The nanobody covered a largely helical surface of a eukaryotic glutaredoxin, where a hydrophobic patch lay between an acidic stretch and polar loops. All structures were computed, and every statement about binding is a prediction drawn from a modelled interface, not a measurement.

Target sequence: MADEEALKAAYSAKVVVLYTSYVSNQLFEVAWRKLETTLDGRRVAFTKIDGAAPEHKALRTKLWEISGKRDYPQVFVDGAYQGGMDDIQELIESGQFNDIFGKYVEQ

Starting nanobody: QVQLQESGGGLVQPGGSLRLSCAASGSTFSTYAFGWYRQAPGKQRELVAAIFPKGTTHYADSVKGRFTISRDNAKNTVYLQMNSLKPEDTAVYYCTALDMDELEDYWGQGTQVTVSS

Backbone model:
């Protein structure tokens, strides 16, 4: 049984990206790599969580409960679901990126 | 279940153009990511282009600036416009669809593109 406090600490006060290393179709990897490149290029500090890793099963399940989705990748800021790769791109294009991610941008 | 049917392949001279189509049967086209792969004889299958549900695209370096992927959600169809074709583009081209919500993929049977002088 996962410690509820430890589980909540894993996604609180940070940017978390849930991805998977276990894919049969490169489209998953393309989506994750584009997201990774975007966040790195904007100097966003984030923690990546591999949903395929057995030790992350409880956290993955909790993040899926928060988002209501079982896809990859998923981005969370302070425990709030912000979307997948397409959604983050939309935030950039609409000028909302800094409103959501700004406090996690490294100088 | 989703079925994918490619069309538009054929023989074309170097420098020519072709437009591939991938018709998808099913009710959830708008939530799928789509891709085109190609496989030349004796080579591994490679991803050529991808388009995601909200329109983000990706291209292999070898085709950037020459190939354009697009989707028409009203017709449940994905296109690959291939311009400035080269002999090294000769391959069987496969359409793939990925159900992002259920993490399942689907594949067409392929269409042959031959670029020859």
């Amino acid at each position: 049984m996962a410690d509820e406090e430890a589980l909540k600490a894993a996604y609180s006060a940070k940017v978390v990206v849930l991805y998977t290393s276990y894919v049969s179709n490169q489209l998953f990897e393309v989506a994750w790599r584009k997201l990774e490149t975007t966040l790195d290029g904007r100097r966003v500090a984030f923690t990546k969580i591999d949903g395929a890793a057995p030790e992350h099963k409880a956290l993955r399940t909790k993040l899926w409960e928060i988002s209501g989705k079982r896809d990859y990748p998923q981005v969370f800021v302070d425990g709030a679901y912000q979307g997948g790769m397409d959604d983050i791109q939309e935030l950039i294009e609409s000028g909302q990126f800094n409103d959501i991610f700004g406090k996690y941008v490294e100088q | 279940q989703v079925q994918l049917q490619e069309s538009g392949g054929g023989l074309v001279q170097p420098g020519g153009s072709l437009r591939l189509s991938c018709a998808a049967s099913g009710s959830t086209f708008s939530t799928y990511a789509f891709g085109w792969y190609r496989q030349a004889p004796g080579k591994q299958r490679e991803l050529v282009a991808a388009i995601f549900p909200k329109g983000t695209t990706h291209y292999a370096d070898s085709v950037k600036g020459r190939f354009t992927i697009s989707r028409d959600n009203a017709k449940n169809t994905v296109y690959l416009q291939m311009n400035s074709l080269k002999p090294e583009d000769t391959a069987v081209y496969y359409c793939t669809a990925l159900d992002m919500d259920e993490l399942e993929d689907y594949w067409g049977q392929g269409t042959q593109v031959t670029v020859s002088s």

Numbering is sequential along each chain and follows no antibody scheme. Initially, binder L47, F52 and L98 surrounded target L27, while CDR2 reached target D86, D87 and E90. Each step was compared with the reference, the best design up to that point.

## Step 1: A50P and D105G

The A50P/D105G form of the binder was predicted to grip the target less tightly. In CDR2, proline packed against target L27 and V30, where alanine had only grazed L27. In CDR3, glycine gave up the hydrogen bond to target N25, a loss that may have outweighed the added packing.

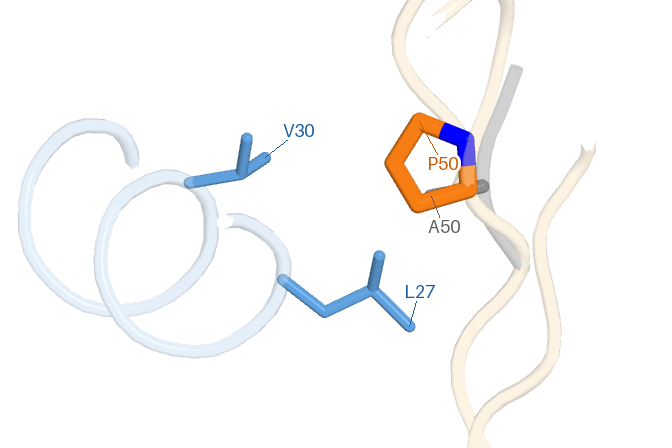
A50P beside target L27 and V30, with the old side chain gray, the new one orange and target residues blue. Dashes in these pictures mark polar contacts in a single prediction; the text follows the consensus of the predictions, so the two can differ.

## Step 2: K54H and H58D

Assessed computationally, the K54H/H58D variant bound far less strongly than the reference. In CDR2, K54 had formed salt bridges with target D87 and E90, and H58 had rested against target V30 and K34. No reliable pose emerged, but losing a complementary charge and placing a carboxylate beside valine were both plausible costs.

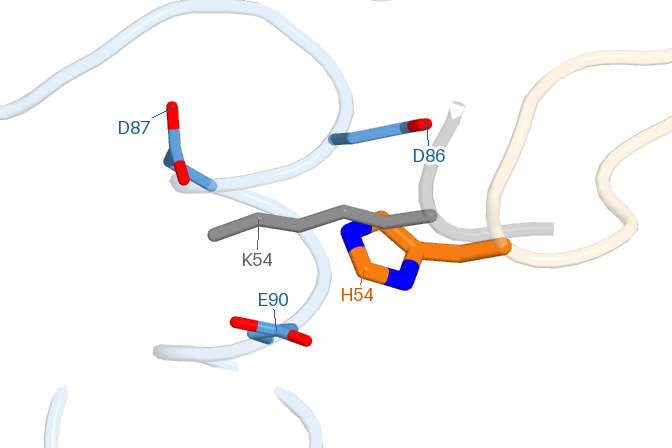
K54H with target D86, D87 and E90.

## Step 3: A50L and F52N

Set against the reference, A50L/F52N was a far weaker predicted binder. The F52 ring in CDR2 had contacted target L27, V30, A31 and M85, a nonpolar surface ill suited to asparagine. Leucine may also have crowded target L27, although the variant's placement was uncertain.

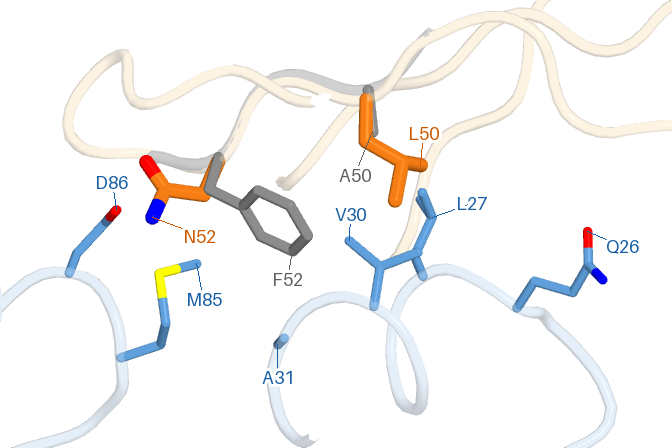
F52N and A50L, overlaid on the earlier pose, near target L27, V30, A31 and M85.

## Step 4: A50F and D101G

For A50F/D101G, the modelled interface bound far worse and had no dependable geometry. Glycine removed a CDR3 negative charge near target D71, seemingly a relief. The cost might instead have come from a looser loop, or from forcing phenylalanine into alanine's space beside target L27.

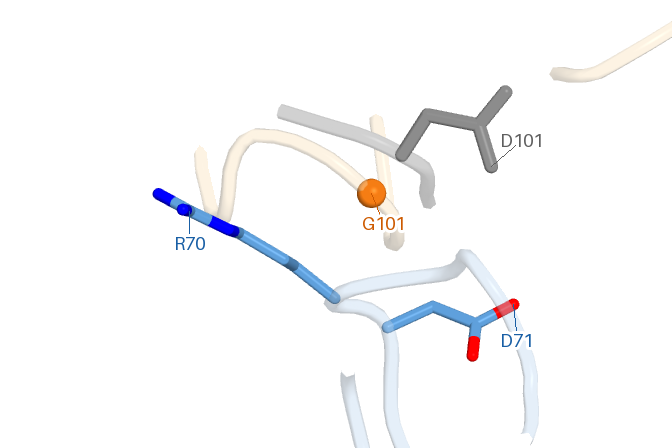
D101G, overlaid on the earlier pose, near target R70 and D71.

## Step 5: G35Y, F52W and T96D

The G35Y/F52W/T96D form was expected to hold the target far less tightly. Both G35 in CDR1 and F52 gained bulk next to target L27, while T96 in CDR3, previously hydrogen-bonded to target N25, became charged. Crowding or charge burial was possible, but no trustworthy pose distinguished them.

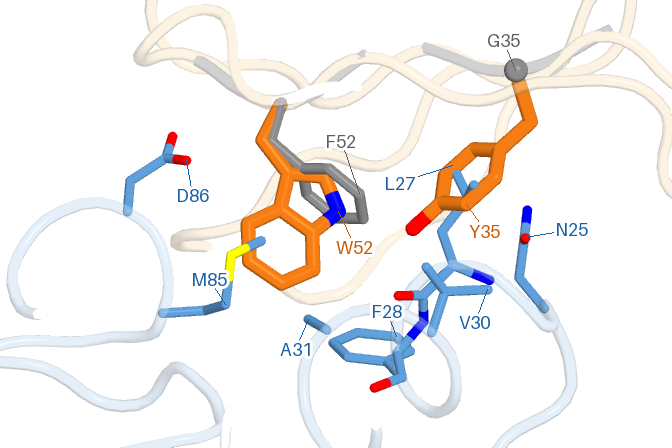
F52W and G35Y, superimposed on the earlier pose, around target L27, F28 and M85.

## Step 6: F52G, K54R and L98F

In the prediction, F52G/K54R/L98F bound far less strongly than the reference and could not be placed reliably. Arginine kept the positive charge, but glycine removed the ring covering the hydrophobic patch, and phenylalanine enlarged a CDR3 residue fitted against target L27 and F28. Their separate effects remained unresolved.

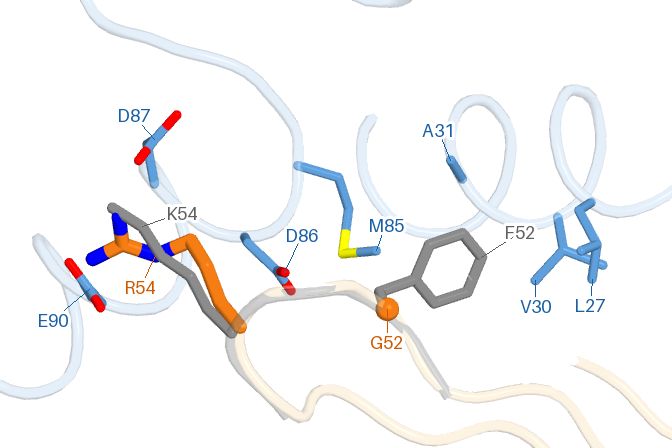
K54R and F52G, overlaid on the earlier pose, with target L27, M85, D87 and E90.

## Step 7: K54V and D101E

Compared with the reference, K54V/D101E was a weaker predicted binder. Valine retained the backbone hydrogen bond to target D86 and the packing against D86 and E90, but both salt bridges disappeared. Glutamate only brushed target R70 and D71, so the missing positive charge seemed the likelier cause.

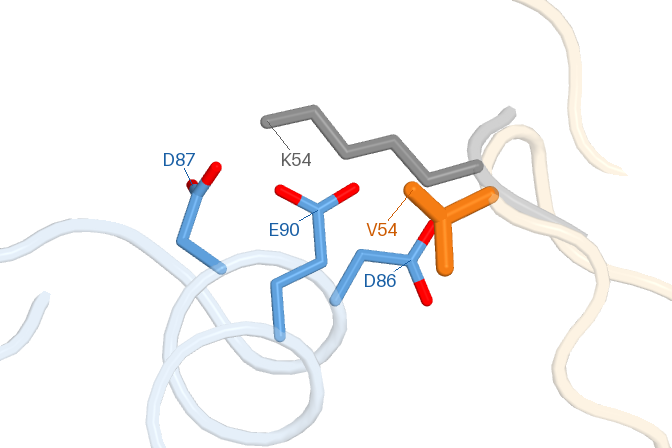
K54V facing target D86, D87 and E90.

## Step 8: K54N and L98F

With K54N/L98F, the computed interface bound far worse, and its arrangement was uncertain. Neutral asparagine could not replace lysine's salt bridges to target D87 and E90. Phenylalanine may again have fitted poorly where leucine had met target L27 and F28.

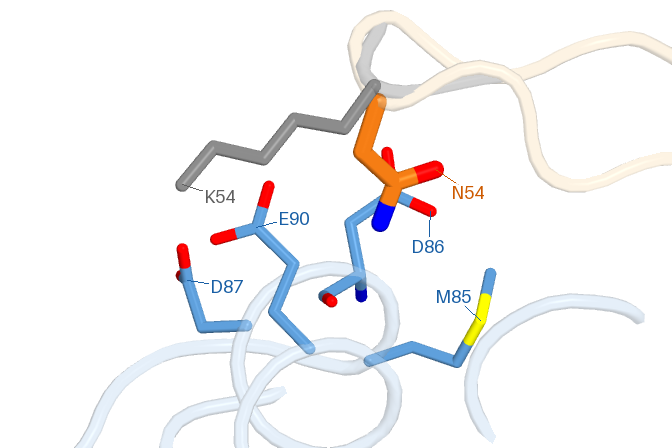
K54N, superimposed on the earlier pose, near target M85, D86, D87 and E90.

## Step 9: F52Y and T56I

The F52Y/T56I form was predicted to grip the target about as tightly as the reference. Tyrosine preserved the ring's contacts and added hydrogen bonds to the backbone of target L27 and A31. Isoleucine, also in CDR2, traded a hydrogen bond to target D86 for packing against D86 and Q89. Gains and losses may have cancelled, and the starting design remained the reference.

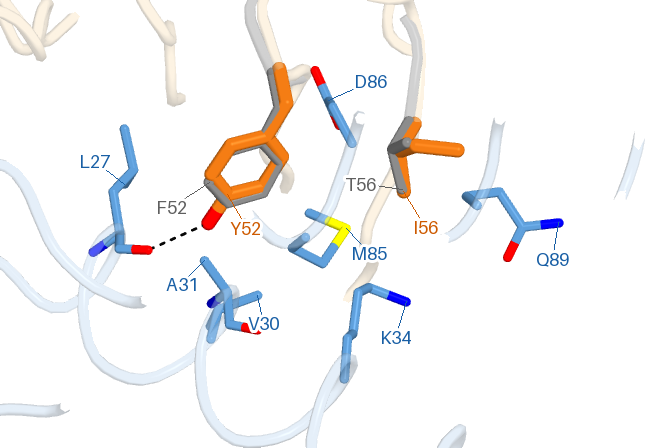
F52Y and T56I among target L27, A31, D86 and Q89.

## Step 10: F52Y, T56V and H58Y

When its binding was modelled, F52Y/T56V/H58Y bound more strongly than the reference and replaced it. Y52 again made both backbone hydrogen bonds, and V56 contacted target K34, M85, D86 and Q89, as isoleucine had. Y58 kept histidine's contact with target V30 but lost that with K34. The difference from step 9 thus lay with V56, Y58 or both, although the contacts did not explain it.

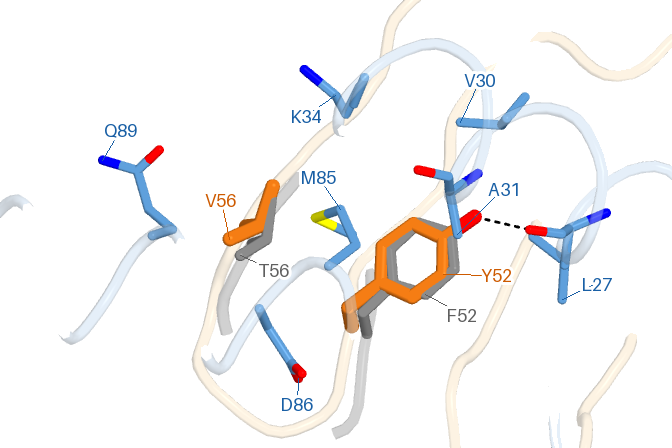
F52Y and T56V among target L27, A31, K34, M85 and Q89.

## Step 11: Y58W, L98W and L103V

Against the new reference, Y58W/L98W/L103V was a far weaker predicted binder, with no credible pose. Tryptophans replaced side chains lying against target V30 and against L27 and F28, perhaps overfilling those sites. Valine shortened a CDR3 residue that had reached target F28, R70 and D71.

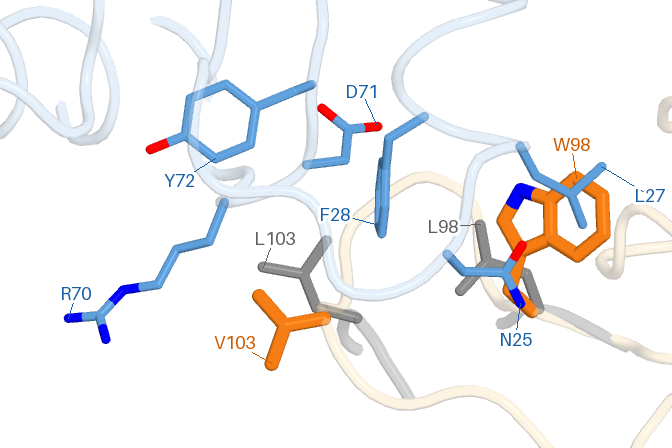
L103V and L98W, overlaid on the earlier pose, near target L27, F28, R70 and D71.

## Step 12: K54A, D101Y and D105N

For K54A/D101Y/D105N, the modelled interface bound far worse. Alanine removed the charge paired with target D87 and E90, tyrosine added bulk near target D71, and asparagine altered a hydrogen-bond partner of target N25. The pose was unreliable, but the result was consistent with earlier losses of K54.

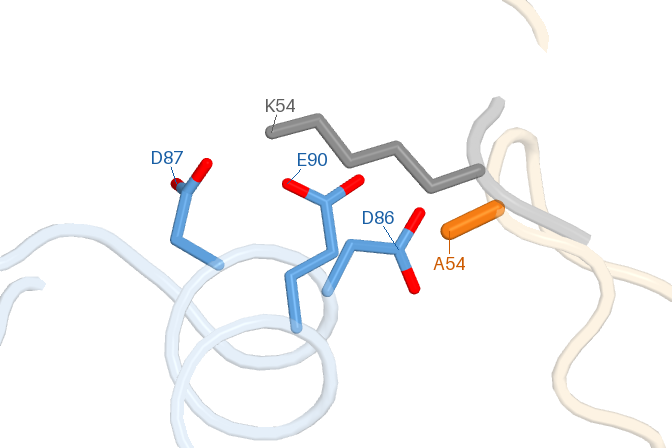
K54A opposite target D86, D87 and E90.

## Step 13: G35D and D105G

The G35D/D105G form was expected to grip the target far less tightly. Aspartate brought a charge to a position bordering hydrophobic target L27, and glycine removed a side chain bonded to target N25. Either could have contributed, and the complex was too uncertain to tell.

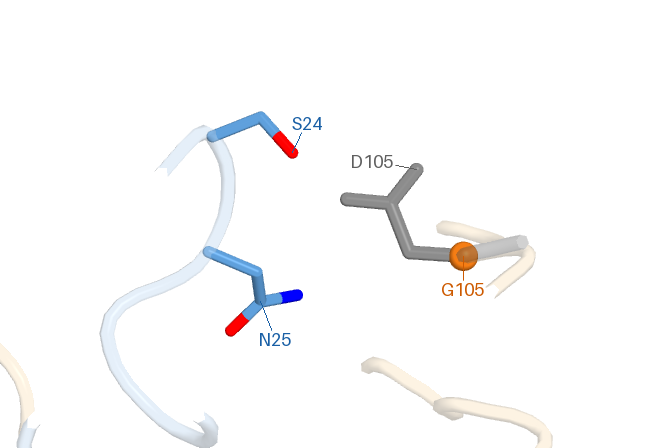
D105G, superimposed on the earlier pose, beside target S24 and N25.

## Step 14: D101S and L103H

Assessed computationally, D101S/L103H bound more strongly than the reference, and both mutations were carried forward. Serine removed the like charge near target D71, which it scarcely touched. Histidine kept leucine's contact with target F28, packed against Y72 in place of R70 and D71, and hydrogen-bonded to the R70 backbone. Reduced repulsion and a polar ring suited to this loop may both have helped.

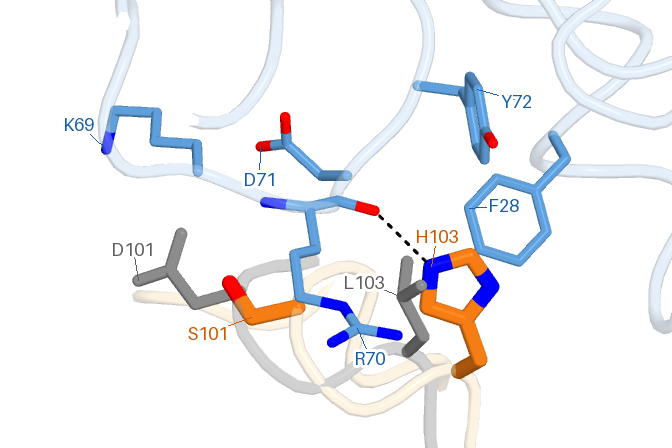
L103H and D101S with target F28, R70, D71 and Y72.

## Step 15: G35A and D105S

Set against that reference, G35A/D105S was a stronger predicted binder and succeeded it. Alanine's methyl group settled against target L27, which glycine had only grazed, probably filling a small gap. Serine preserved the hydrogen bond to target N25 with less packing and no charge. Binder framework Y37 also exchanged its earlier contacts with target N25 and Q26 for a new hydrogen bond to Q26, so no single change could be credited.

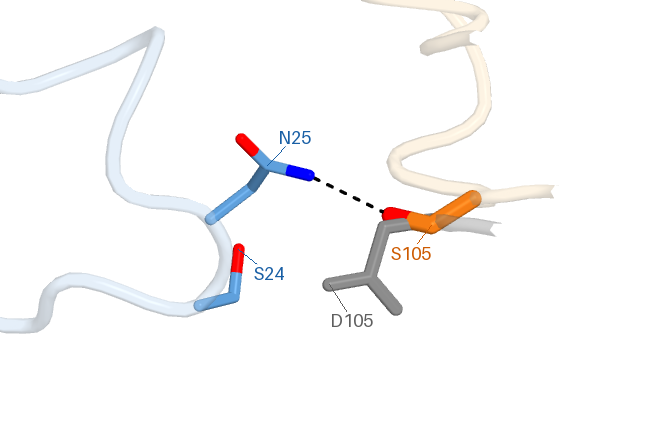
D105S beside target S24 and N25.

## Step 16: Y52I, T57V and L98W

With Y52I/T57V/L98W, the computed interface bound far worse. Isoleucine lost tyrosine's hydrogen bonds and hydrophobic contacts, touching only target D86. V57 kept the backbone hydrogen bond to target K34, while W98 lost target F28. Binder A35 and L47 also parted from target L27, and binder H103 from target Y72. Despite new contacts from binder V56 and M100, the central packing appeared disrupted.

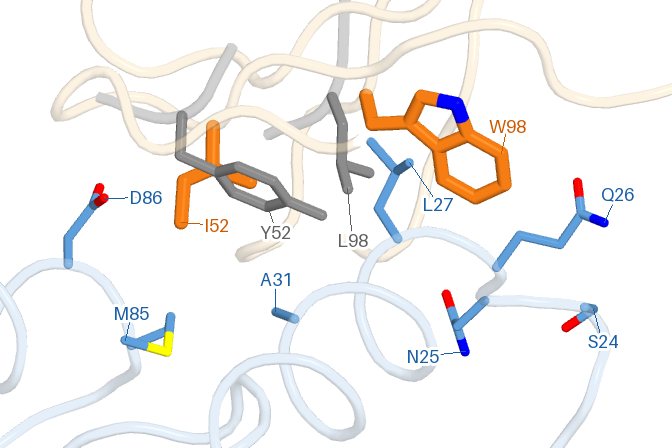
Y52I and L98W near target N25, L27, A31 and D86.

## The resulting interface

The best design was that of step 15, which carried G35A, F52Y, T56V, H58Y, D101S, L103H and D105S. Its interface was modelled with confidence, and it was predicted to bind far better than the starting nanobody.

Final sequence: QVQLQESGGGLVQPGGSLRLSCAASGSTFSTYAFAWYRQAPGKQRELVAAIYPKGVTYYADSVKGRFTISRDNAKNTVYLQMNSLKPEDTAVYYCTALDMSEHESYWGQGTQVTVSS

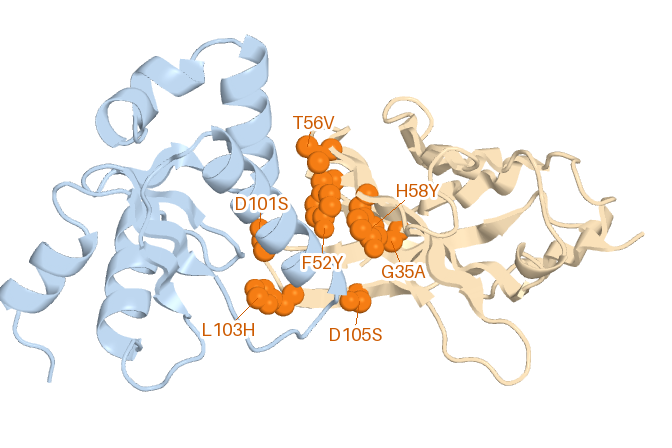
The final complex, with the target pale blue, the binder pale orange and side chains differing from the start as orange spheres.

The predictions favored a binder that enclosed target L27 and its neighbors with closely fitted side chains: alanines at 35 and 50, leucines at 47 and 98, and phenylalanine or tyrosine at 52, the latter also bonding to the target backbone. Binder V56 and Y58 extended this packing, and K54 supplied a positive charge for target D87 and E90. In CDR3, the preferred combination placed a small neutral residue at 101 near target D71, histidine at 103 against target F28 and Y72, and a small hydrogen-bonding residue at 105 for target N25.

The predictions disfavored variants that replaced K54, removed the ring at 52, put glycine at 105, or introduced large side chains at 35, 50 or 98. Because these mutations always came with others, each caution rested on a recurring pattern and not on an isolated test.